The starting design is a three-helix minibinder, modelled against an AcrR-family DNA-binding transcriptional regulator from Bacillales.

Target sequence: MGKNATKQKIIEATTALFASKGFAGTTTKEIAKVAGVNEVTLFRHFGSKNGVFEAIIESLAFDTVFDESFYRHIKWDLEQDIRLFGQTFQDKLLEYRSLIFIAMREADLNPEMKELISTFPKSVKQVMLKYLKEMHEKEQIISTDLEIQAMNFVWMHFGYFLSRVRFEGKMISAGHDDFLDESTRLIARGLRA

Starting design: MITMLQMMAIILSLAREADDPDFDEDEGRRLVFNASQGGEEAREALRRYLRRLLRKVEAAARQ

Co-folded model of the target and the binder:
């Protein structure tokens, strides 16, 4: 990969630093250190800090919880699909955990951040709601408030995530796979037509 | 790859650095959400918004 891999490492380091420290608060020296390259390499690829930001703007490759490959794995079988949704969501929660905790702390100090952090769970709810509507049309689930059921899924998984990472498993000894199996069975039994 | 939370954090930081009296946070949130759902038109709209903010930051820095 060579040059493209190096460019990507610089872009990723820059994105993380800009998000955490801001544009003015981030130096090319810091970017180079986090990316594992020297500053000369950064300047050769991008010319400046602004050049790296332009590359971020051009790519706009969003890391979404449920991407196109996820949708190809949907079987239209309630229990299997709910488990897949849960596994995928838990994986993304763990991946984003540091950013989630930063955003939660900022929300206490900044009302504007409260609106920002709500965007993430709303996006997960919207995808789950679409799935539940399709399953209802297929007569696979009962008539119920599908938006509330989609949010029940979100709250249940987020609660487990917080329990594991914040309380380090001291609240419950059951592991990740046991939670996934039991929460999936509960949701599927509650919804199945 | 960038998350919606990272992108909004960047937008808010740029707006503060630009000291932009016309900054529209609600527009930013809408554009980020739309771009995250896919579609080149939505991504291009967000690009225009981000470039506008960057130009204002650069103008402020030249003072």

All structures here are computer models, and every binding effect is predicted by assessing the modelled interface, not measured.

The binder's N-terminal loop runs along the target's A61–D63 loop, and residues from helices 1, 2 and 3 surround the target's F62. Helix 1 also crosses the target's A19 and F23, while helix 3 lies against its F53, I57 and L60. Each variant is compared with the baseline, the best design up to that point.

How should Q6W/R43I be ranked against the baseline? Far below it in predicted binding. Binder Q6, in helix 1, rests on the target's T15 and A19, and binder R43, in helix 3, on its L60. The variant cannot be placed reliably, so its contacts are unknown. Tryptophan may be too bulky here, but either substitution could be responsible.

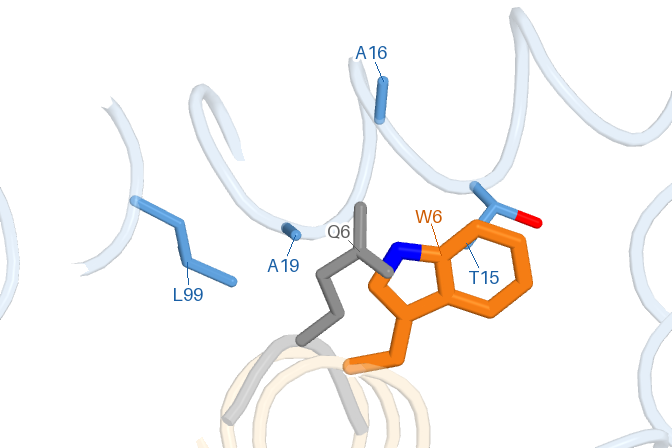
Q6W, overlaid on the baseline pose near target T15, A16 and A19, with the old side chain gray, the new one orange and target residues blue. Here and below, any dashes link polar atoms that lie close in one sampled model; the discussion ignores those that don't recur across predictions.

Where does I2R/M8W stand relative to the baseline? Behind it, by prediction. Binder I2 nestles against the target's T15 and F62 and forms backbone hydrogen bonds with its A61 and D63. Binder M8, in helix 1, touches target L116. No dependable pose emerges, though a charge could plausibly be unwelcome in the largely nonpolar site of I2.

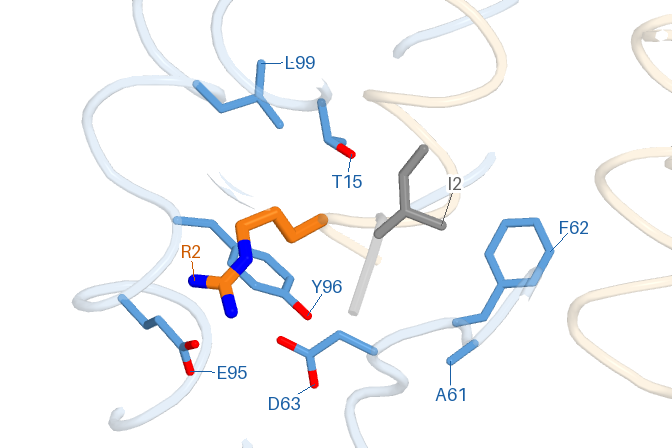
I2R, overlaid on the baseline pose near target T15, A61, F62 and D63.

Does A35T/R43L make this a better binder? No, it is predicted to be a worse one. Binder position 35, in helix 2, still touches target F62, and position 43 still touches target L60. Binder I2 also reaches that leucine, but R47 leaves it, and binder L5 loses the target's L116 and I117. The cost may lie in these indirect changes.

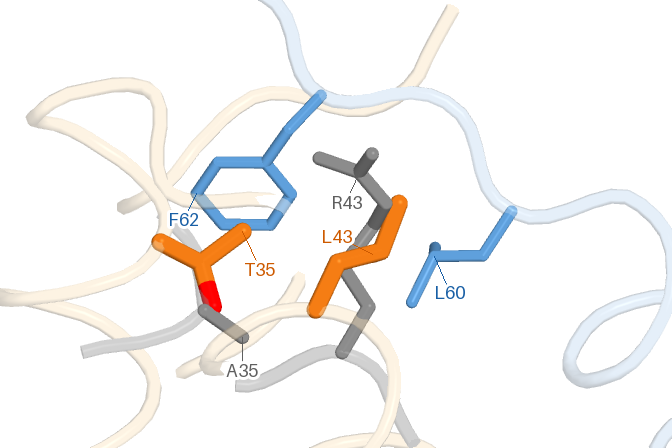
R43L and A35T with target L60 and F62.

After M1S/N34A, how well does the design bind? Probably better than before, the models suggest. Binder M1 lies on the target's A61–D63, which the small serine only grazes. In helix 2, N34 has no consistent partner, and alanine just brushes target M113 and L116.

The binder also shifts: its T3 moves from target Y96 to D63, its M4 from T119 to Y96, and its L5 from L99 to E95. Smaller side chains may allow a better seating, although neither substitution can be credited alone. This variant becomes the baseline.

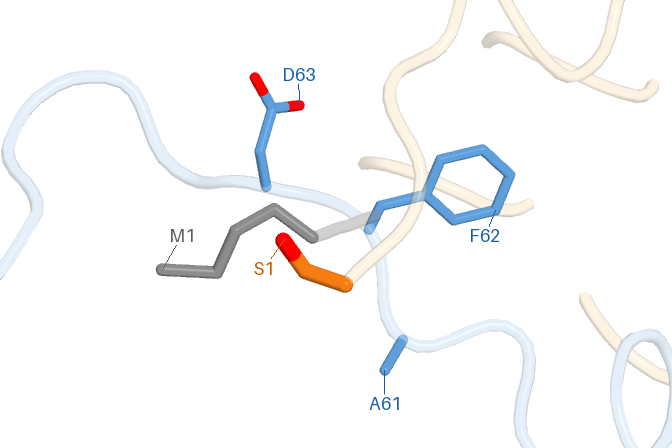
M1S with target A61, F62 and D63.

How does E17I/R51K rank against the baseline? Far lower in predicted binding, with no trustworthy pose. Binder E17, in helix 1, hydrogen-bonds to the backbone of the target's F23 and A24, which an isoleucine side chain cannot do. Binder R51, in helix 3, forms salt bridges with target E54 and E58. Lysine keeps the charge but may bridge the pair less well.

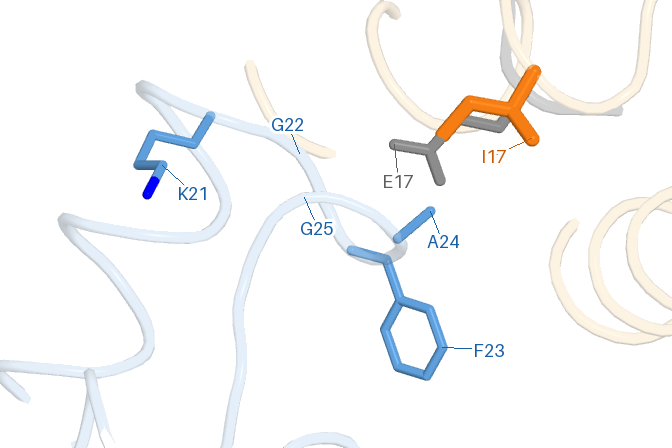
E17I, overlaid on the baseline pose beside the target's K21–G25.

Where does L5V/R43K stand? Ahead of the baseline in predicted binding. At position 5 in helix 1, the shorter valine keeps leucine's contacts with target E95 and Y96. Binder K43 still lies along target L60 and adds a hydrogen bond to its backbone. That bond is a plausible source of the gain, though valine may contribute. Both substitutions join the baseline.

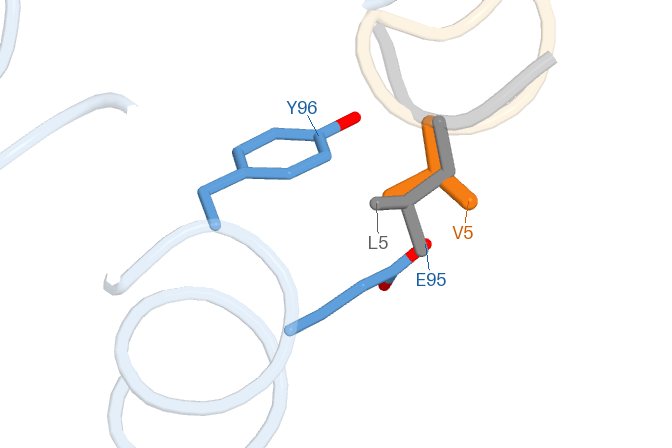
L5V with target E95 and Y96.

Does E17K/A35V improve the binder? No, it is predicted to be much worse, and its placement is uncertain. Lysine reverses the charge of binder E17 and cannot accept hydrogen bonds from the backbone of the target's F23–A24 loop. Valine adds a branch where binder A35 meets target F62, and may crowd the ring.

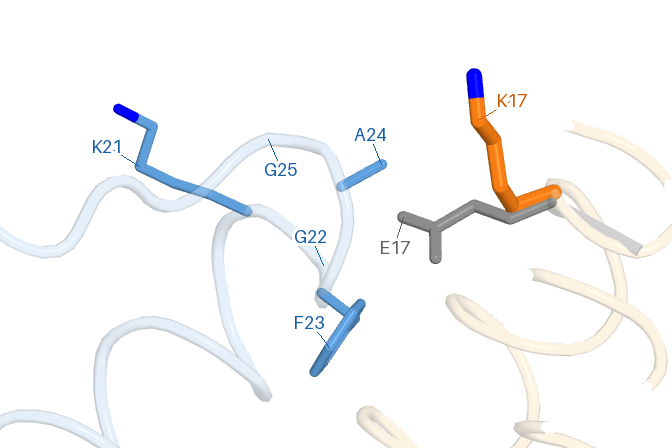
E17K, overlaid on the baseline pose beside the target's K21–G25.

After S1R/L54A, how well does the design bind? Far less well than before, by prediction. Binder S1 sits by target D63, and binder L54, in helix 3, covers the target's F23 and F53. Arginine might pair with the aspartate, but no reliable pose supports that. Alanine would leave the two aromatic rings less covered, a possible cause of the loss.

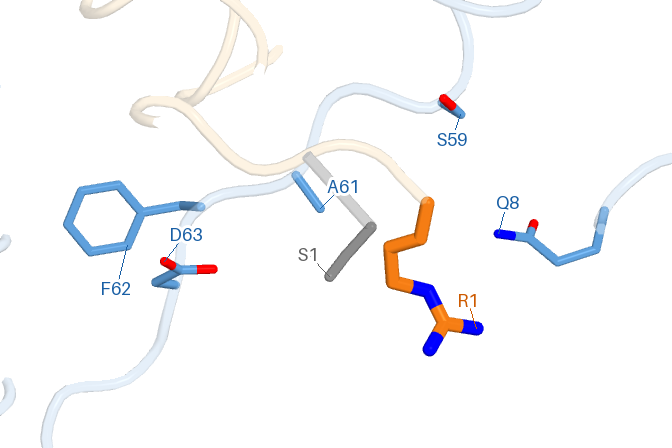
S1R with target Q8, S59, A61, F62 and D63.

How should S1M/R29Y be ranked? Below the baseline in predicted binding. Restoring the binder's methionine recovers contact with target A61 and F62. In the baseline, binder R29 in helix 2 lies on the target's S98, L99 and I102 and hydrogen-bonds to S98. Tyrosine keeps the packing but loses the bond. Binder M8, D26 and F33 also lose target L99, I102 and M113, respectively, suggesting a looser fit along this face.

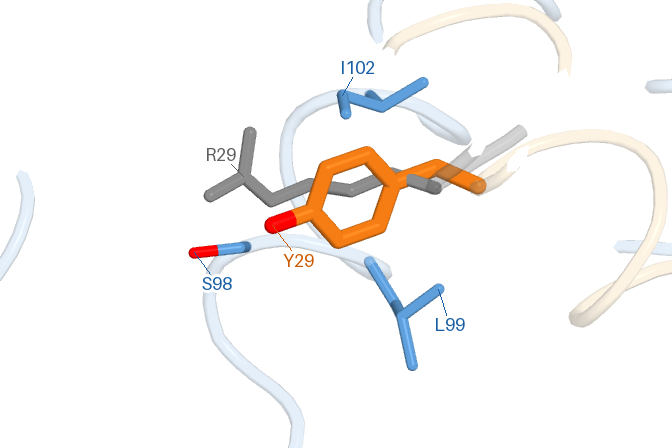
R29Y with target S98, L99 and I102.

Where does F33W/L50F stand relative to the baseline? Far behind in predicted binding. Binder F33, in helix 2, fills a hydrophobic patch formed by the target's L99, I100, A103, M113 and I117. The variant adopts a different pose, in which W33 has no lasting partner. In helix 3, F50 adds target F53 and E54 to leucine's contact with I57, but this apparently does not compensate.

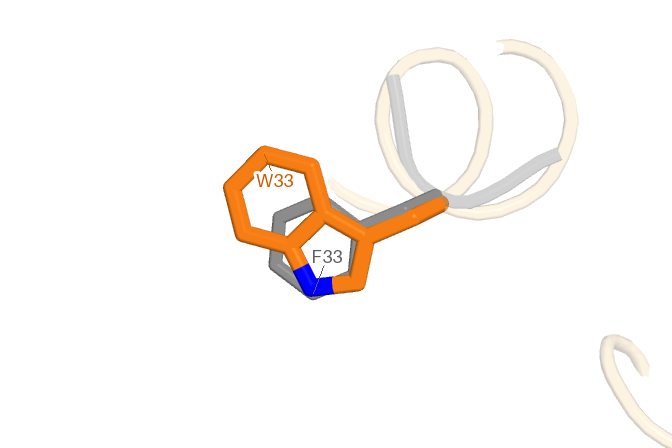
F33W, with the baseline binder overlaid on the variant's pose and no target residue close enough to draw.

Does F33L/Q37R make a better binder? No, the prediction is for a worse one. Binder L33 keeps target L99, A103 and M113 and gains L116, but loses I100 and I117. Binder Q37, also in helix 2, touches target L116 and F120 and hydrogen-bonds to the F120 backbone, whereas arginine keeps only L116. Binder V32 loses target L99 too. Thinner packing and the missing bond could both matter.

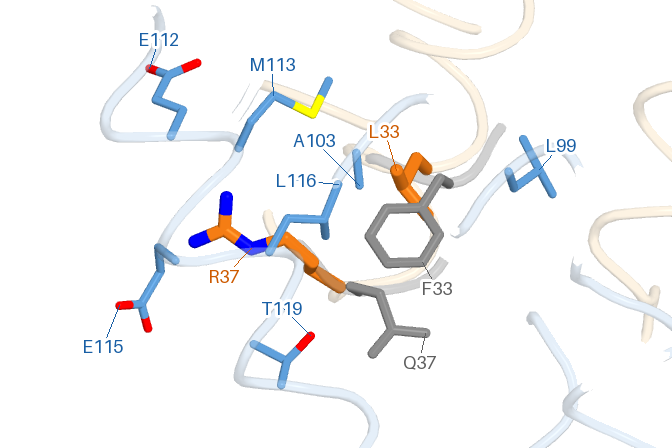
F33L and Q37R with target residues including L99, A103, M113 and L116.

After S13Y/F33R, how well does the design bind? The models expect much weaker binding and give no firm pose. Binder S13, in helix 1, only skims the target's G22 and F23, and there may be little room for a ring against that loop. Arginine at binder position 33 would put a charge into the target's hydrophobic patch, which is usually costly.

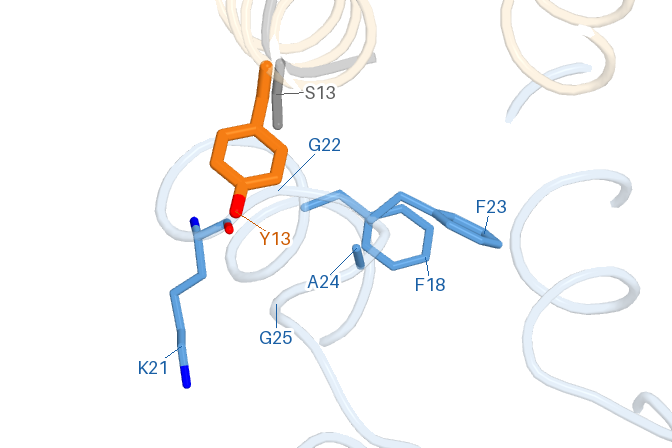
S13Y, overlaid on the baseline pose near target F18 and K21–G25.

How does E17D/R30D rank? Below the baseline in predicted binding. Binder D17 keeps the charge but is one carbon shorter, losing the backbone hydrogen bonds and only grazing target A24. Binder R30, in helix 2, touches target I102 and forms a salt bridge with E106, while aspartate finds no stable partner and may be repelled. The pose shifts: binder R29 pairs with target E115, but binder T3 loses target D63, and M4 loses Y96 and L99.

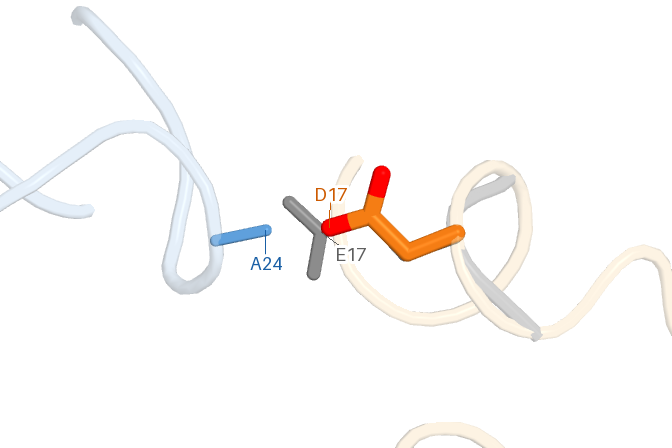
E17D near target A24, with the baseline binder overlaid on the variant's pose.

Where does I2M/Q6W stand? Far behind the baseline, by prediction. The binder takes a different pose, with its M2 against target D63, T119 and F120 and the backbone hydrogen bonds of I2 gone. Binder W6 leaves glutamine's place by target A19 for a hydrophobic surface including L60, Y96, L99 and F120. Both Q6W variants fare poorly, hinting that the ring does not fit the original site.

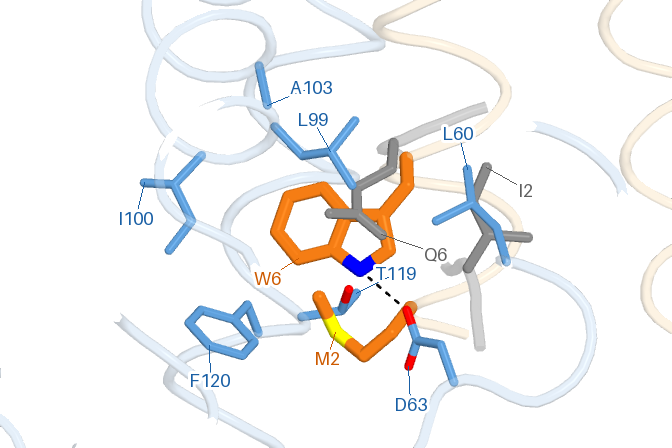
Q6W and I2M near target L60, D63, L99 and F120, with the baseline binder overlaid on the variant's pose.

Does D26Y/R47Q improve the binder? No, it is predicted to be far worse. Binder D26, in helix 2, touches target I102 and forms a salt bridge with R105. Tyrosine offers a neutral hydrogen bond instead and leans on target E106. In helix 3, Q47 keeps arginine's bonds to the backbone of target I57 and E58 but loses the packing on E58 and L60.

Helix 1 gains a little contact with target F23 and F53, but binder R30 loses its salt bridge to target E106, and binder R29 and F33 each lose a packing partner. A weakened hold by helix 2 may explain much of the drop.

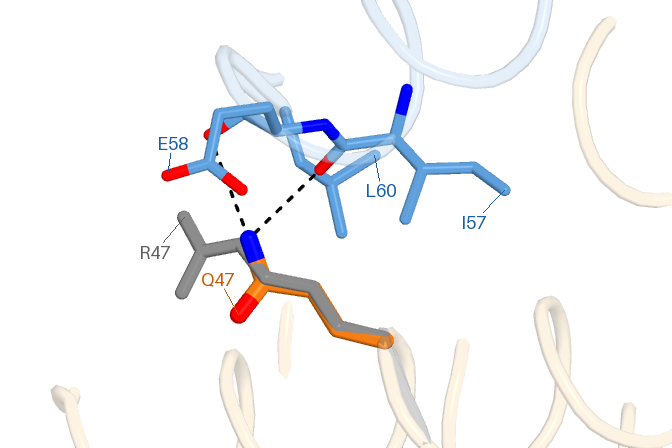
R47Q near target I57, E58 and L60, with the baseline binder overlaid on the variant's pose.

After I2Y/V32F, how well does the design bind? Probably far less well, according to the models, which settle on no clear pose. Binder I2 fits between target T15 and F62, and binder V32, in helix 2, between target F62 and L99. Added aromatic rings may overfill the space around F62.

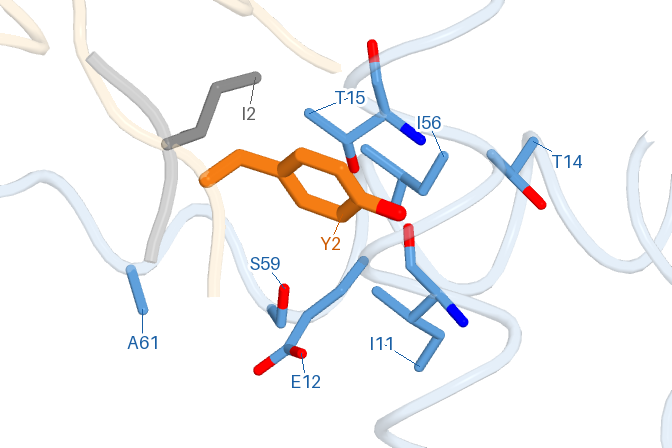
I2Y, overlaid on the baseline pose near target I11, T14, T15 and A61.

How should T3V/I10W be ranked against the baseline? Far below it in predicted binding. Valine removes the hydroxyl of binder T3, a loop residue beside target D63. Tryptophan greatly enlarges binder I10, which sits in helix 1 against target F18 and A19. Crowding is plausible, but without a credible pose the cause stays open.

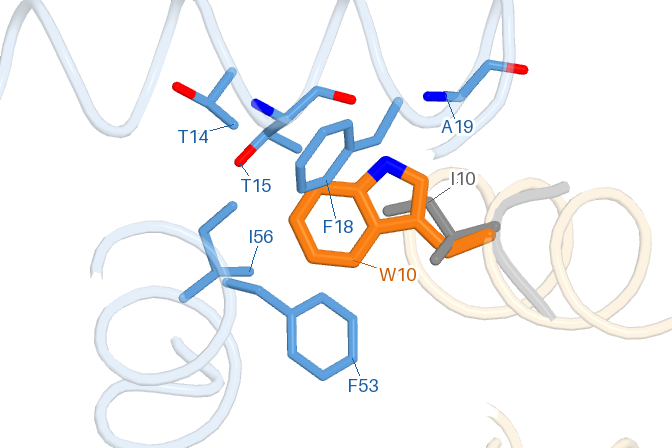
I10W, overlaid on the baseline pose near target T15, F18, A19 and F53.

The best design overall carries M1S/L5V/N34A/R43K. It has a confidently modelled interface and is predicted to bind far better than the start.

Final design: SITMVQMMAIILSLAREADDPDFDEDEGRRLVFAASQGGEEAKEALRRYLRRLLRKVEAAARQ

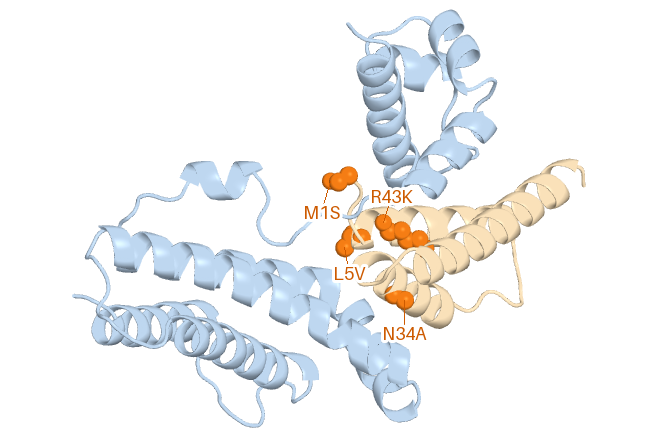
The final complex, with the target pale blue, the binder pale orange and side chains that differ from the start as orange spheres.

Because the substitutions come in pairs, preferences at single positions remain inferences. The predictions favor a close-fitting hydrophobic core: binder I2, V32 and A35 around target F62, binder I10 against target F18 and A19, binder L54 on target F23 and F53, and a phenylalanine at position 33 in the target's L99/I100/M113/I117 patch.

Around that core, they favor polar side chains of the right length and charge. Binder E17, Q37, K43 and R47 reach the target's backbone, and R29 bonds to its S98. Binder D26 pairs with target R105, binder R30 with target E106, and binder R51 with target E54 and E58. The favored design also has small residues at positions 1, 5 and 34.

The predictions argue against larger aromatic rings at binder positions 2, 6, 10, 13, 32 and 33, charges in the hydrophobic sites, and changes that give up the salt bridges or the hydrogen bonds of E17.